The starting design is a 120-residue nanobody that sits against a helical face and the C-terminal tail of its target, the ribonuclease P protein component from Eubacteriales.

Target sequence: MANFFSLKKNSEYRNVYRNGKSAANRYLVLYMFPNKGNGRRFGFSISKKVGKAVCRNRLRRILKEICRLNLDRFPDGQDYIFIVRQPSCDQDYHQLEKHLWHVFEKLNPQERL

Starting nanobody: EVQLVESGGGLVQPGGSLTLSCAASGFDLSHYRAAWYRQAPGKKRELVAGITLEEDARYDDSVKGRFTISRDNAKNSVYLQMNSLRAEDTAVYYCARLILRNRRYTPDVWGQGTLVTVSS

Predicted starting complex, target first:
């Protein structure tokens, strides 16, 4: 199916932050921006204020796995950046999954029904 | 396996009420928008009501004020309370899981349906 790709360069992150649309909940901020056909690319920004390195690495692994397992739910041709907020360090996989879909829905509110 | 199972359909007189239930298994329904559709004989399947992760509800104009969609994430279920039923509400009712596709939320998993007949 579709491949999981990562944002690599600081300039790619800055472009999405500057030009992308965004939404937030208590746990996550999500930015989205079109990438001219580069598939689905994901970035994860977790500041040291969120927690210790062990926590930050765990959060990154969990969020990557959620995205990788659910690629078909993410529109193609988009760059996605998840910014992790401090309350996320005490959340497990299922809780983070719920928060991810909640913030995704906030950013994509349009529904034809 | 991923599954939606509807129940609660039956025969009811005009003006009556029914509650439809949809139980999800094999996935966490709280991660998805959900909806009820209906299909009358010889007609296309049409959206009746939808509900978001935050429990915001939307309704087709033909059922607004009479039907209420709700969800209970602890029971992994979605419900449709149908009041003031009319003959034109006669249809097979389907529960659906929705995903964002082509900038629209569309069904990717369907239940088998439950028949509602409204008849004098």
């Amino acid at each position: 199916m579709a491949n999981f790709f990562s944002l690599k360069k600081n300039s790619e992150y800055r472009n999405v932050y500057r030009n992308g649309k965004s939404a937030a909940n208590r746990y996550l901020v999500l930015y989205m921006f079109p990438n001219k056909g580069n598939g689905r690319r994901f970035g994860f920004s977790i500041s040291k204020k969120v927690g210790k390195a062990v926590c930050r690495n765990r959060l990154r692994r969990i969020l990557k796995e959620i995205c990788r397992l659910n690629l078909d739910r993410f529109p193609d041709g988009q760059d996605y950046i998840f910014i992790v907020r401090q309350p996320s360090c005490d959340q497990d996989y299922h809780q983070l999954e719920k928060h991810l879909w909640h913030v995704f829905e906030k950013l994509n509110p349009q529904e034809r029904l | 396996e991923v599954q939606l199972v509807e129940s609660g359909g039956g025969l009811v007189q005009p003006g009556g009420s029914l509650t439809l239930s949809c139980a999800a298994s094999g996935f966490d329904l709280s991660h998805y928008r959900a909806a009820w559709y209906r299909q009358a004989p010889g007609k296309k399947r049409e959206l009746v009501a939808g509900i978001t992760l935050e429990e915001d509800a939307r309704y087709d104009d033909s059922v607004k004020g009479r039907f209420t969609i709700s969800r209970d994430n602890a029971k992994n279920s979605v419900y449709l309370q149908m009041n003031s039923l009319r003959a034109e509400d006669t249809a097979v009712y389907y529960c659906a899981r929705l995903i964002l596709r082509n900038r629209r939320y569309t069904p990717d998993v369907w239940g088998q349906g439950t028949l509602v007949t409204v008849s004098s």

All structures and binding changes here are computed, and none has been checked by experiment. Numbering runs sequentially along each chain, without an antibody scheme.

In the nanobody's CDR1, His31 rests against target Glu97, Lys98 and Trp101, Tyr32 hydrogen-bonds to target Arg73, and Arg33 forms a salt bridge with target Glu105. Leu53 of CDR2 covers target Trp101, while Tyr105 of CDR3 hydrogen-bonds to target Glu105. Each variant alters the nanobody and is compared with the parent sequence, the best design so far.

Does serine in place of Arg33, with isoleucine in place of Leu100, help or hurt?

Result: It helps predicted binding, and both substitutions are carried forward. Ser33 trades the salt bridge to target Glu105 for a hydrogen bond. In CDR3, Ile100 keeps target Phe104 and Asn108, leaves Pro75, and adds Glu105 and Pro109. The pose shifts, and this variant alone cannot divide the credit.

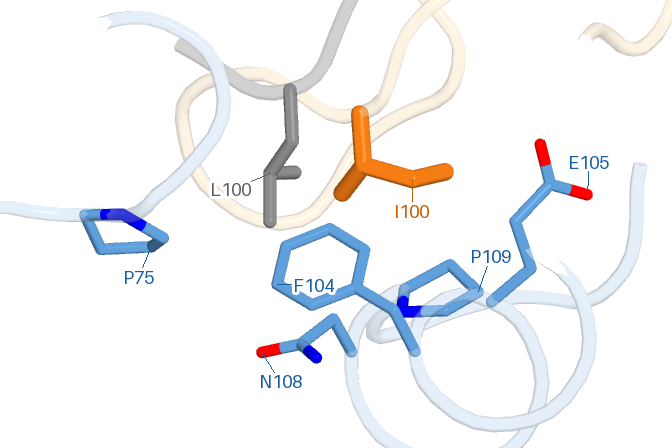
Isoleucine (orange) in place of Leu100 (gray), with target Pro75, Phe104, Glu105, Asn108 and Pro109 in blue. In every panel, a dashed line is a polar contact in that particular model; the text counts only contacts that most of the models share.

How should a variant with phenylalanine in place of His31 and asparagine in place of Arg103 rank?

Result: Below the parent sequence in predicted binding. The pose shifts, and Phe31 leaves target Arg73, Glu97 and Trp101 to lie against Lys98, His99 and His102. In CDR3, residue 103 moves from target Gln110 to Pro75. Binder Tyr32 also loses its hold on target Arg73.

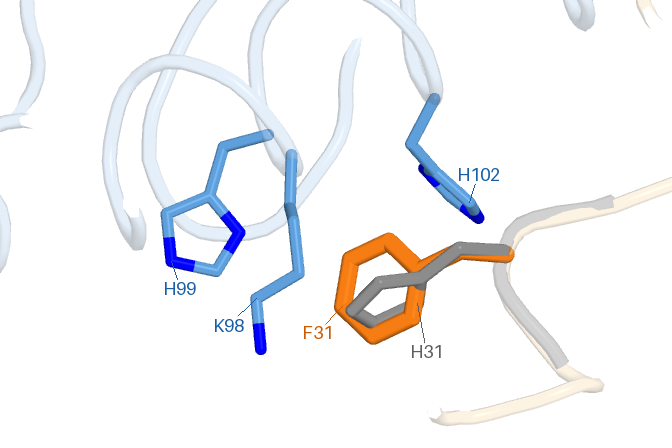
Phenylalanine in place of His31, with the old binder laid onto the new pose near target Lys98, His99 and His102.

Is binding preserved, improved or reduced with leucine in place of Ile99?

Result: Greatly reduced, the prediction says. Ile99 in CDR3 only grazes target Arg73, yet the variant cannot be placed reliably on the target. So slight a contact does not explain the loss.

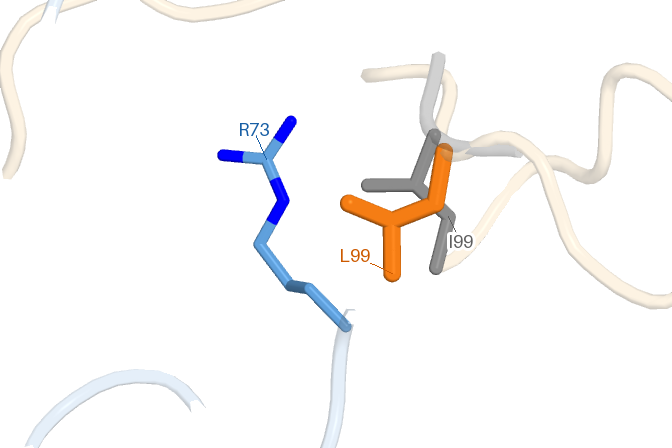
Leucine in place of Ile99, beside target Arg73.

What is your verdict on arginine in place of Ser33 with tyrosine in place of Arg58: help, hindrance or neither?

Result: A large predicted hindrance, leaving no dependable pose. In the parent sequence, Ser33 hydrogen-bonds to target Glu105, and Arg58 of CDR2 leans on target Leu113. Either substitution could be responsible.

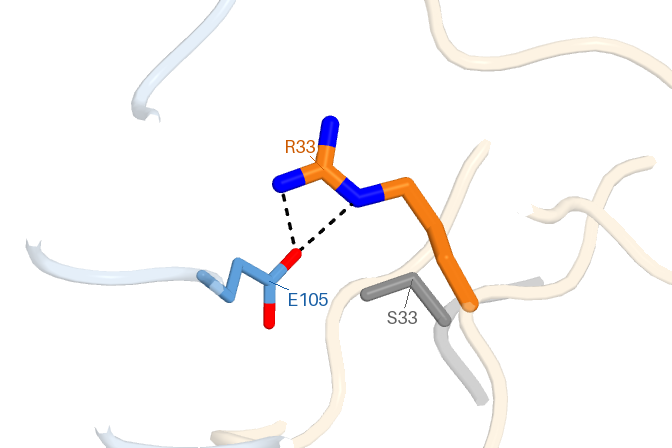
Arginine in place of Ser33, beside target Glu105.

Which word describes the expected effect on binding of tryptophan in place of Tyr105?

Result: Decline, and a steep one. Tyr105 hydrogen-bonds to target Glu105 and nestles against target Pro109 and Leu113. Tryptophan, bulkier and lacking the hydroxyl, gives no clear pose, suggesting that an aromatic ring alone is insufficient.

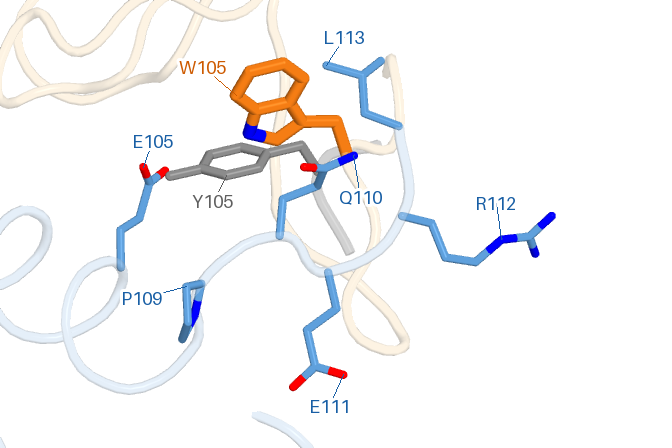
Tryptophan in place of Tyr105, near target Glu105, Pro109 and Leu113.

Is a variant with arginine in place of His31 expected to keep, gain or lose binding?

Result: It is expected to lose a great deal. His31 fits against target Glu97, Lys98 and Trp101, whereas the variant's placement is uncertain. A long, positive side chain may sit poorly beside that lysine.

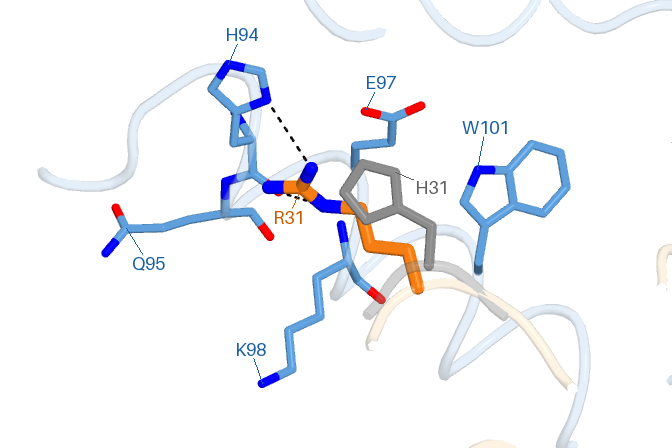
Arginine in place of His31, near target His94, Glu97, Lys98 and Trp101.

Does phenylalanine in place of Tyr32, with proline in place of Ser33, help or hurt?

Result: It hurts predicted binding badly, and no convincing complex emerges. The pair removes the hydroxyls of residues that hydrogen-bond to target Arg73 and Glu105. Proline may also strain CDR1, but these effects cannot be separated.

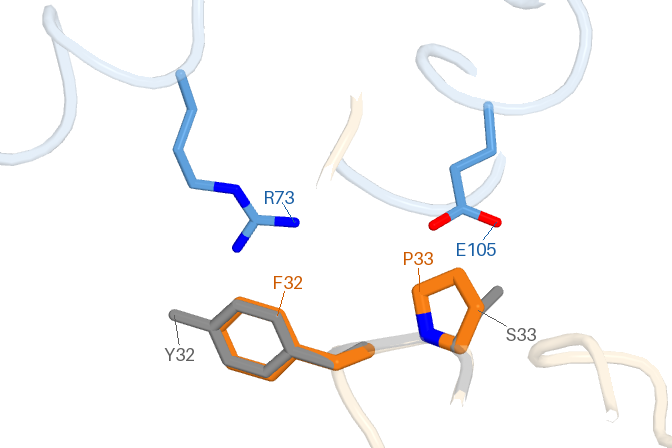
Phenylalanine in place of Tyr32 and proline in place of Ser33, laid onto the earlier pose beside target Arg73 and Glu105.

Where should a variant with serine in place of Arg58 and valine in place of Arg103 rank?

Result: Far below the parent sequence in modelled binding, without a reliable pose. Arg58 touches target Leu113, and Arg103 shares a backbone hydrogen bond with target Gln110. Changing both may loosen the grip on the tail.

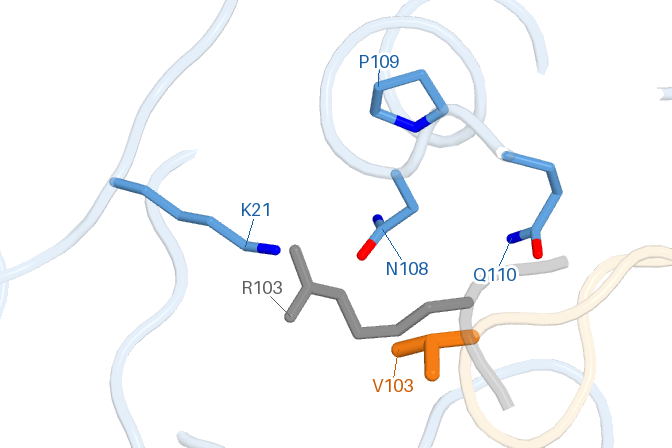
Valine in place of Arg103, near target Lys21, Asn108, Pro109 and Gln110.

Is binding preserved, improved or reduced with only arginine in place of Ser33?

Result: Sharply reduced, as computed. Serine's hydrogen bond to target Glu105 gives way to an uncertain pose, despite arginine's complementary charge. The starting design accommodates arginine alongside Leu100, so the preference for serine may depend on the fit with Ile100.

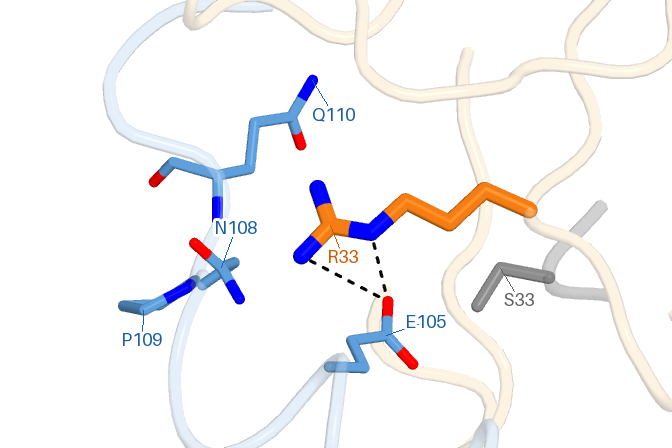
Arginine in place of Ser33, near target Glu105, Asn108, Pro109 and Gln110.

Would you call threonine in place of Tyr32, with tyrosine in place of Ile100, a help, a hindrance or neither?

Result: A severe predicted hindrance, with no trustworthy placement. Threonine may be too short to reach target Arg73, or tyrosine too large for isoleucine's space against target Phe104, Glu105, Asn108 and Pro109.

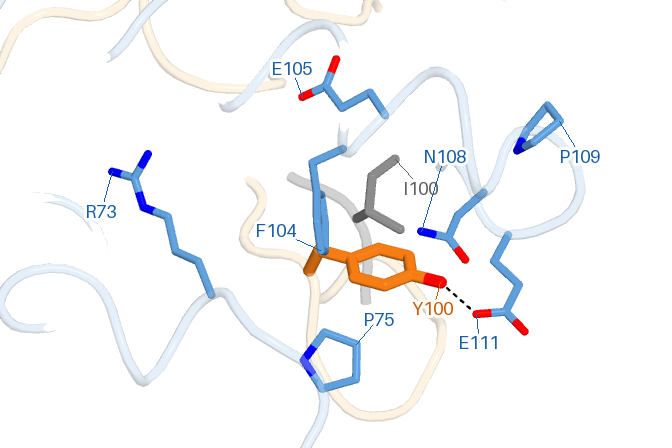
Tyrosine in place of Ile100, near target Phe104, Glu105, Asn108 and Pro109.

What is the predicted consequence of valine in place of Tyr105?

Result: Decline, by a wide margin. Valine cannot reproduce tyrosine's hydrogen bond to target Glu105 or offer a ring to target Pro109 and Leu113, and the pose is unresolved. With tryptophan also disfavored, both shape and hydroxyl may matter.

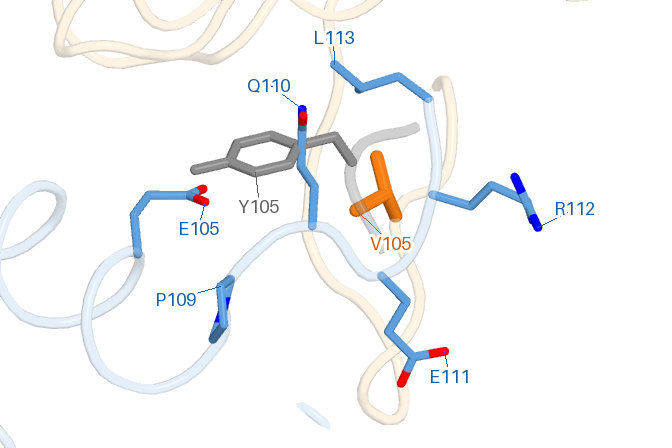
Valine in place of Tyr105, near target Glu105, Pro109 and Leu113.

Should we expect phenylalanine in place of Arg58 to keep, gain or lose binding?

Result: A heavy loss is expected. Arg58 touches target Leu113 near the like-charged target Arg112, yet removing that repulsion with phenylalanine yields no credible pose. A flexible, polar side chain may suit the tail better than a rigid ring.

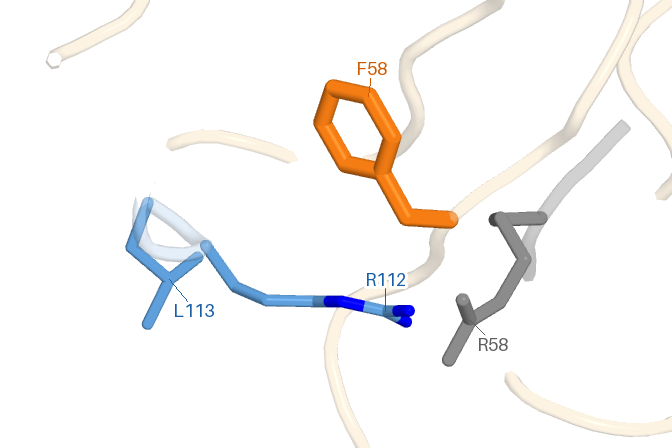
Phenylalanine in place of Arg58, beside target Arg112 and Leu113.

Does asparagine in place of Arg103, on its own, help or hurt?

Result: It helps predicted binding and joins the parent sequence. Asn103 gives up the backbone hydrogen bond and merely brushes target Gln110, while binder Ile100 loses target Phe104 and Pro109. However, binder Arg58 gains hydrogen bonds to the backbone of target Gln110 and Glu111, and framework Leu47 replaces binder Thr52 against target Leu113. The benefit therefore seems indirect, and the earlier paired loss points to Phe31.

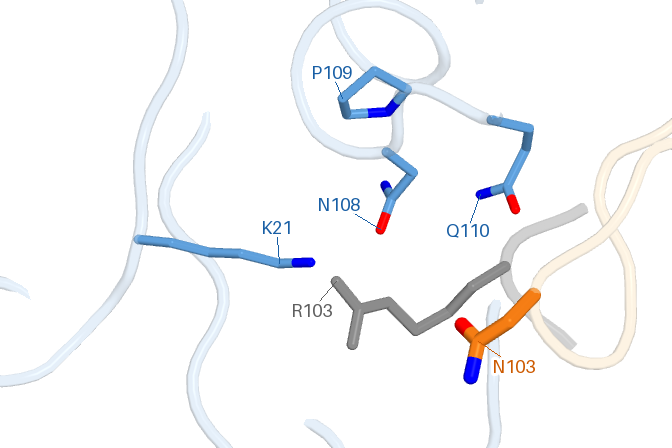
Asparagine in place of Arg103, near target Lys21, Asn108, Pro109 and Gln110.

How should a variant with tyrosine in place of Asp28 rank?

Result: Far above the parent sequence in predicted binding, so it is carried forward. In CDR1, Tyr28 loses aspartate's hydrogen bond to target His94 but still lies against it, and binder His31 gains a hydrogen bond to that histidine. The broad ring plausibly provides better packing while its neighbor supplies the polar contact.

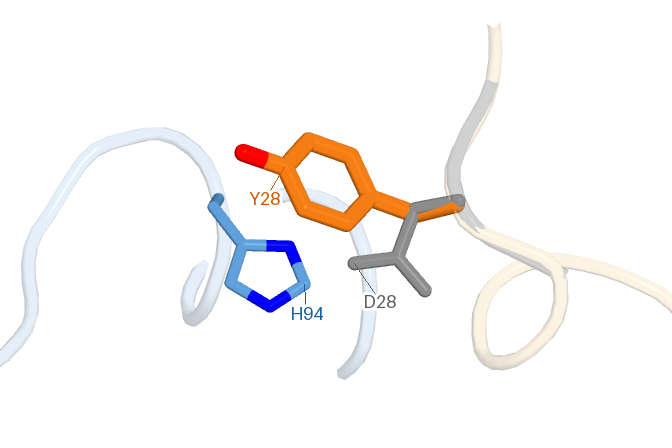
Tyrosine in place of Asp28, beside target His94.

Is binding preserved, improved or reduced with lysine in place of Ser33?

Result: Predicted binding is much reduced. Serine hydrogen-bonds to target Glu105, while lysine leaves the pose in doubt. As with arginine, length seems to outweigh favorable charge in designs carrying Ile100.

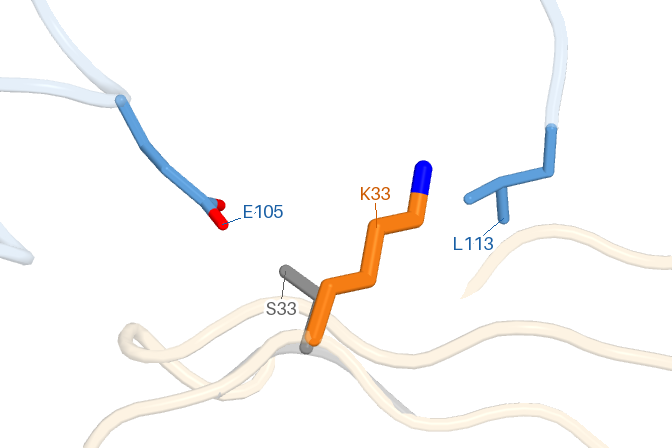
Lysine in place of Ser33, laid onto the earlier pose beside target Glu105 and Leu113.

Is glutamate in place of Tyr32 a help, a hindrance or neither?

Result: A major hindrance to computed binding. Glu32 replaces ring packing on target Arg73 with a salt bridge, but the backbones of binder His31 and Arg104 lose hydrogen bonds to target Arg73 and Gln110, respectively. The charge pair and contacts gained elsewhere apparently fail to compensate.

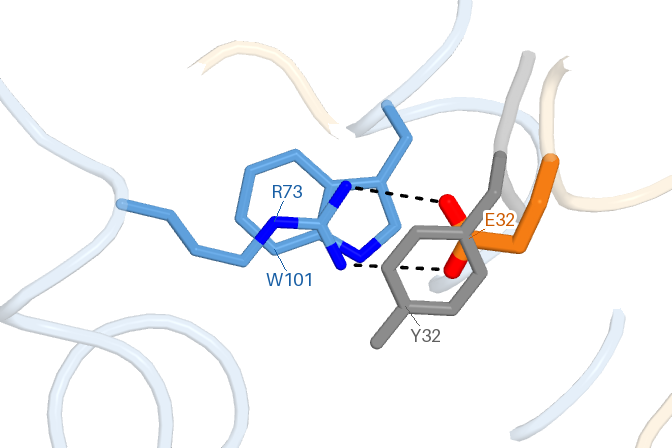
Glutamate in place of Tyr32, near target Arg73 and Trp101.

The best design overall has tyrosine in place of Asp28, serine in place of Arg33, isoleucine in place of Leu100 and asparagine in place of Arg103. Its interface is modelled confidently, and its predicted binding is far better than the starting design's.

Final nanobody: EVQLVESGGGLVQPGGSLTLSCAASGFYLSHYSAAWYRQAPGKKRELVAGITLEEDARYDDSVKGRFTISRDNAKNSVYLQMNSLRAEDTAVYYCARLIIRNNRYTPDVWGQGTLVTVSS

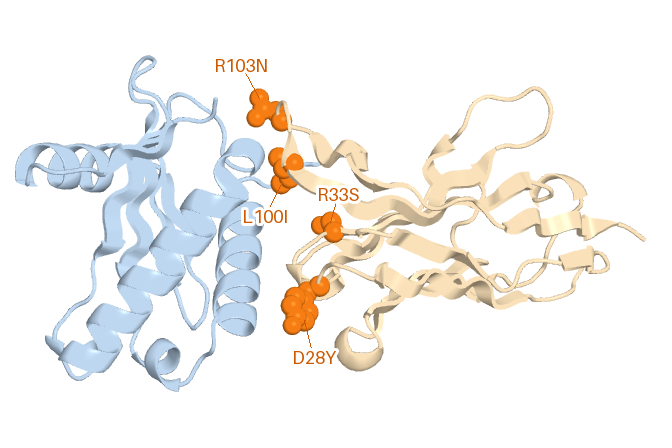
The final complex, with the target pale blue, the binder pale orange and side chains that differ from the start as orange spheres.

Along the target's helices, the predictions favor rings in CDR1: Tyr28 against target His94, His31 among target His94, Glu97, Lys98 and Trp101, and Tyr32 on target Arg73. For target Glu105, they favor hydrogen bonds from the binder's small Ser33 and aromatic Tyr105. Toward the tail, they favor binder Arg58 reaching the backbone of target Gln110 and Glu111, with branched Ile99 and Ile100 and a short, neutral Asn103 in CDR3. They disfavor long positive side chains at binder positions 31 and 33 in this setting, phenylalanine at 58, leucine at 99, tryptophan or valine at 105, and trading the ring at 32 for a salt bridge.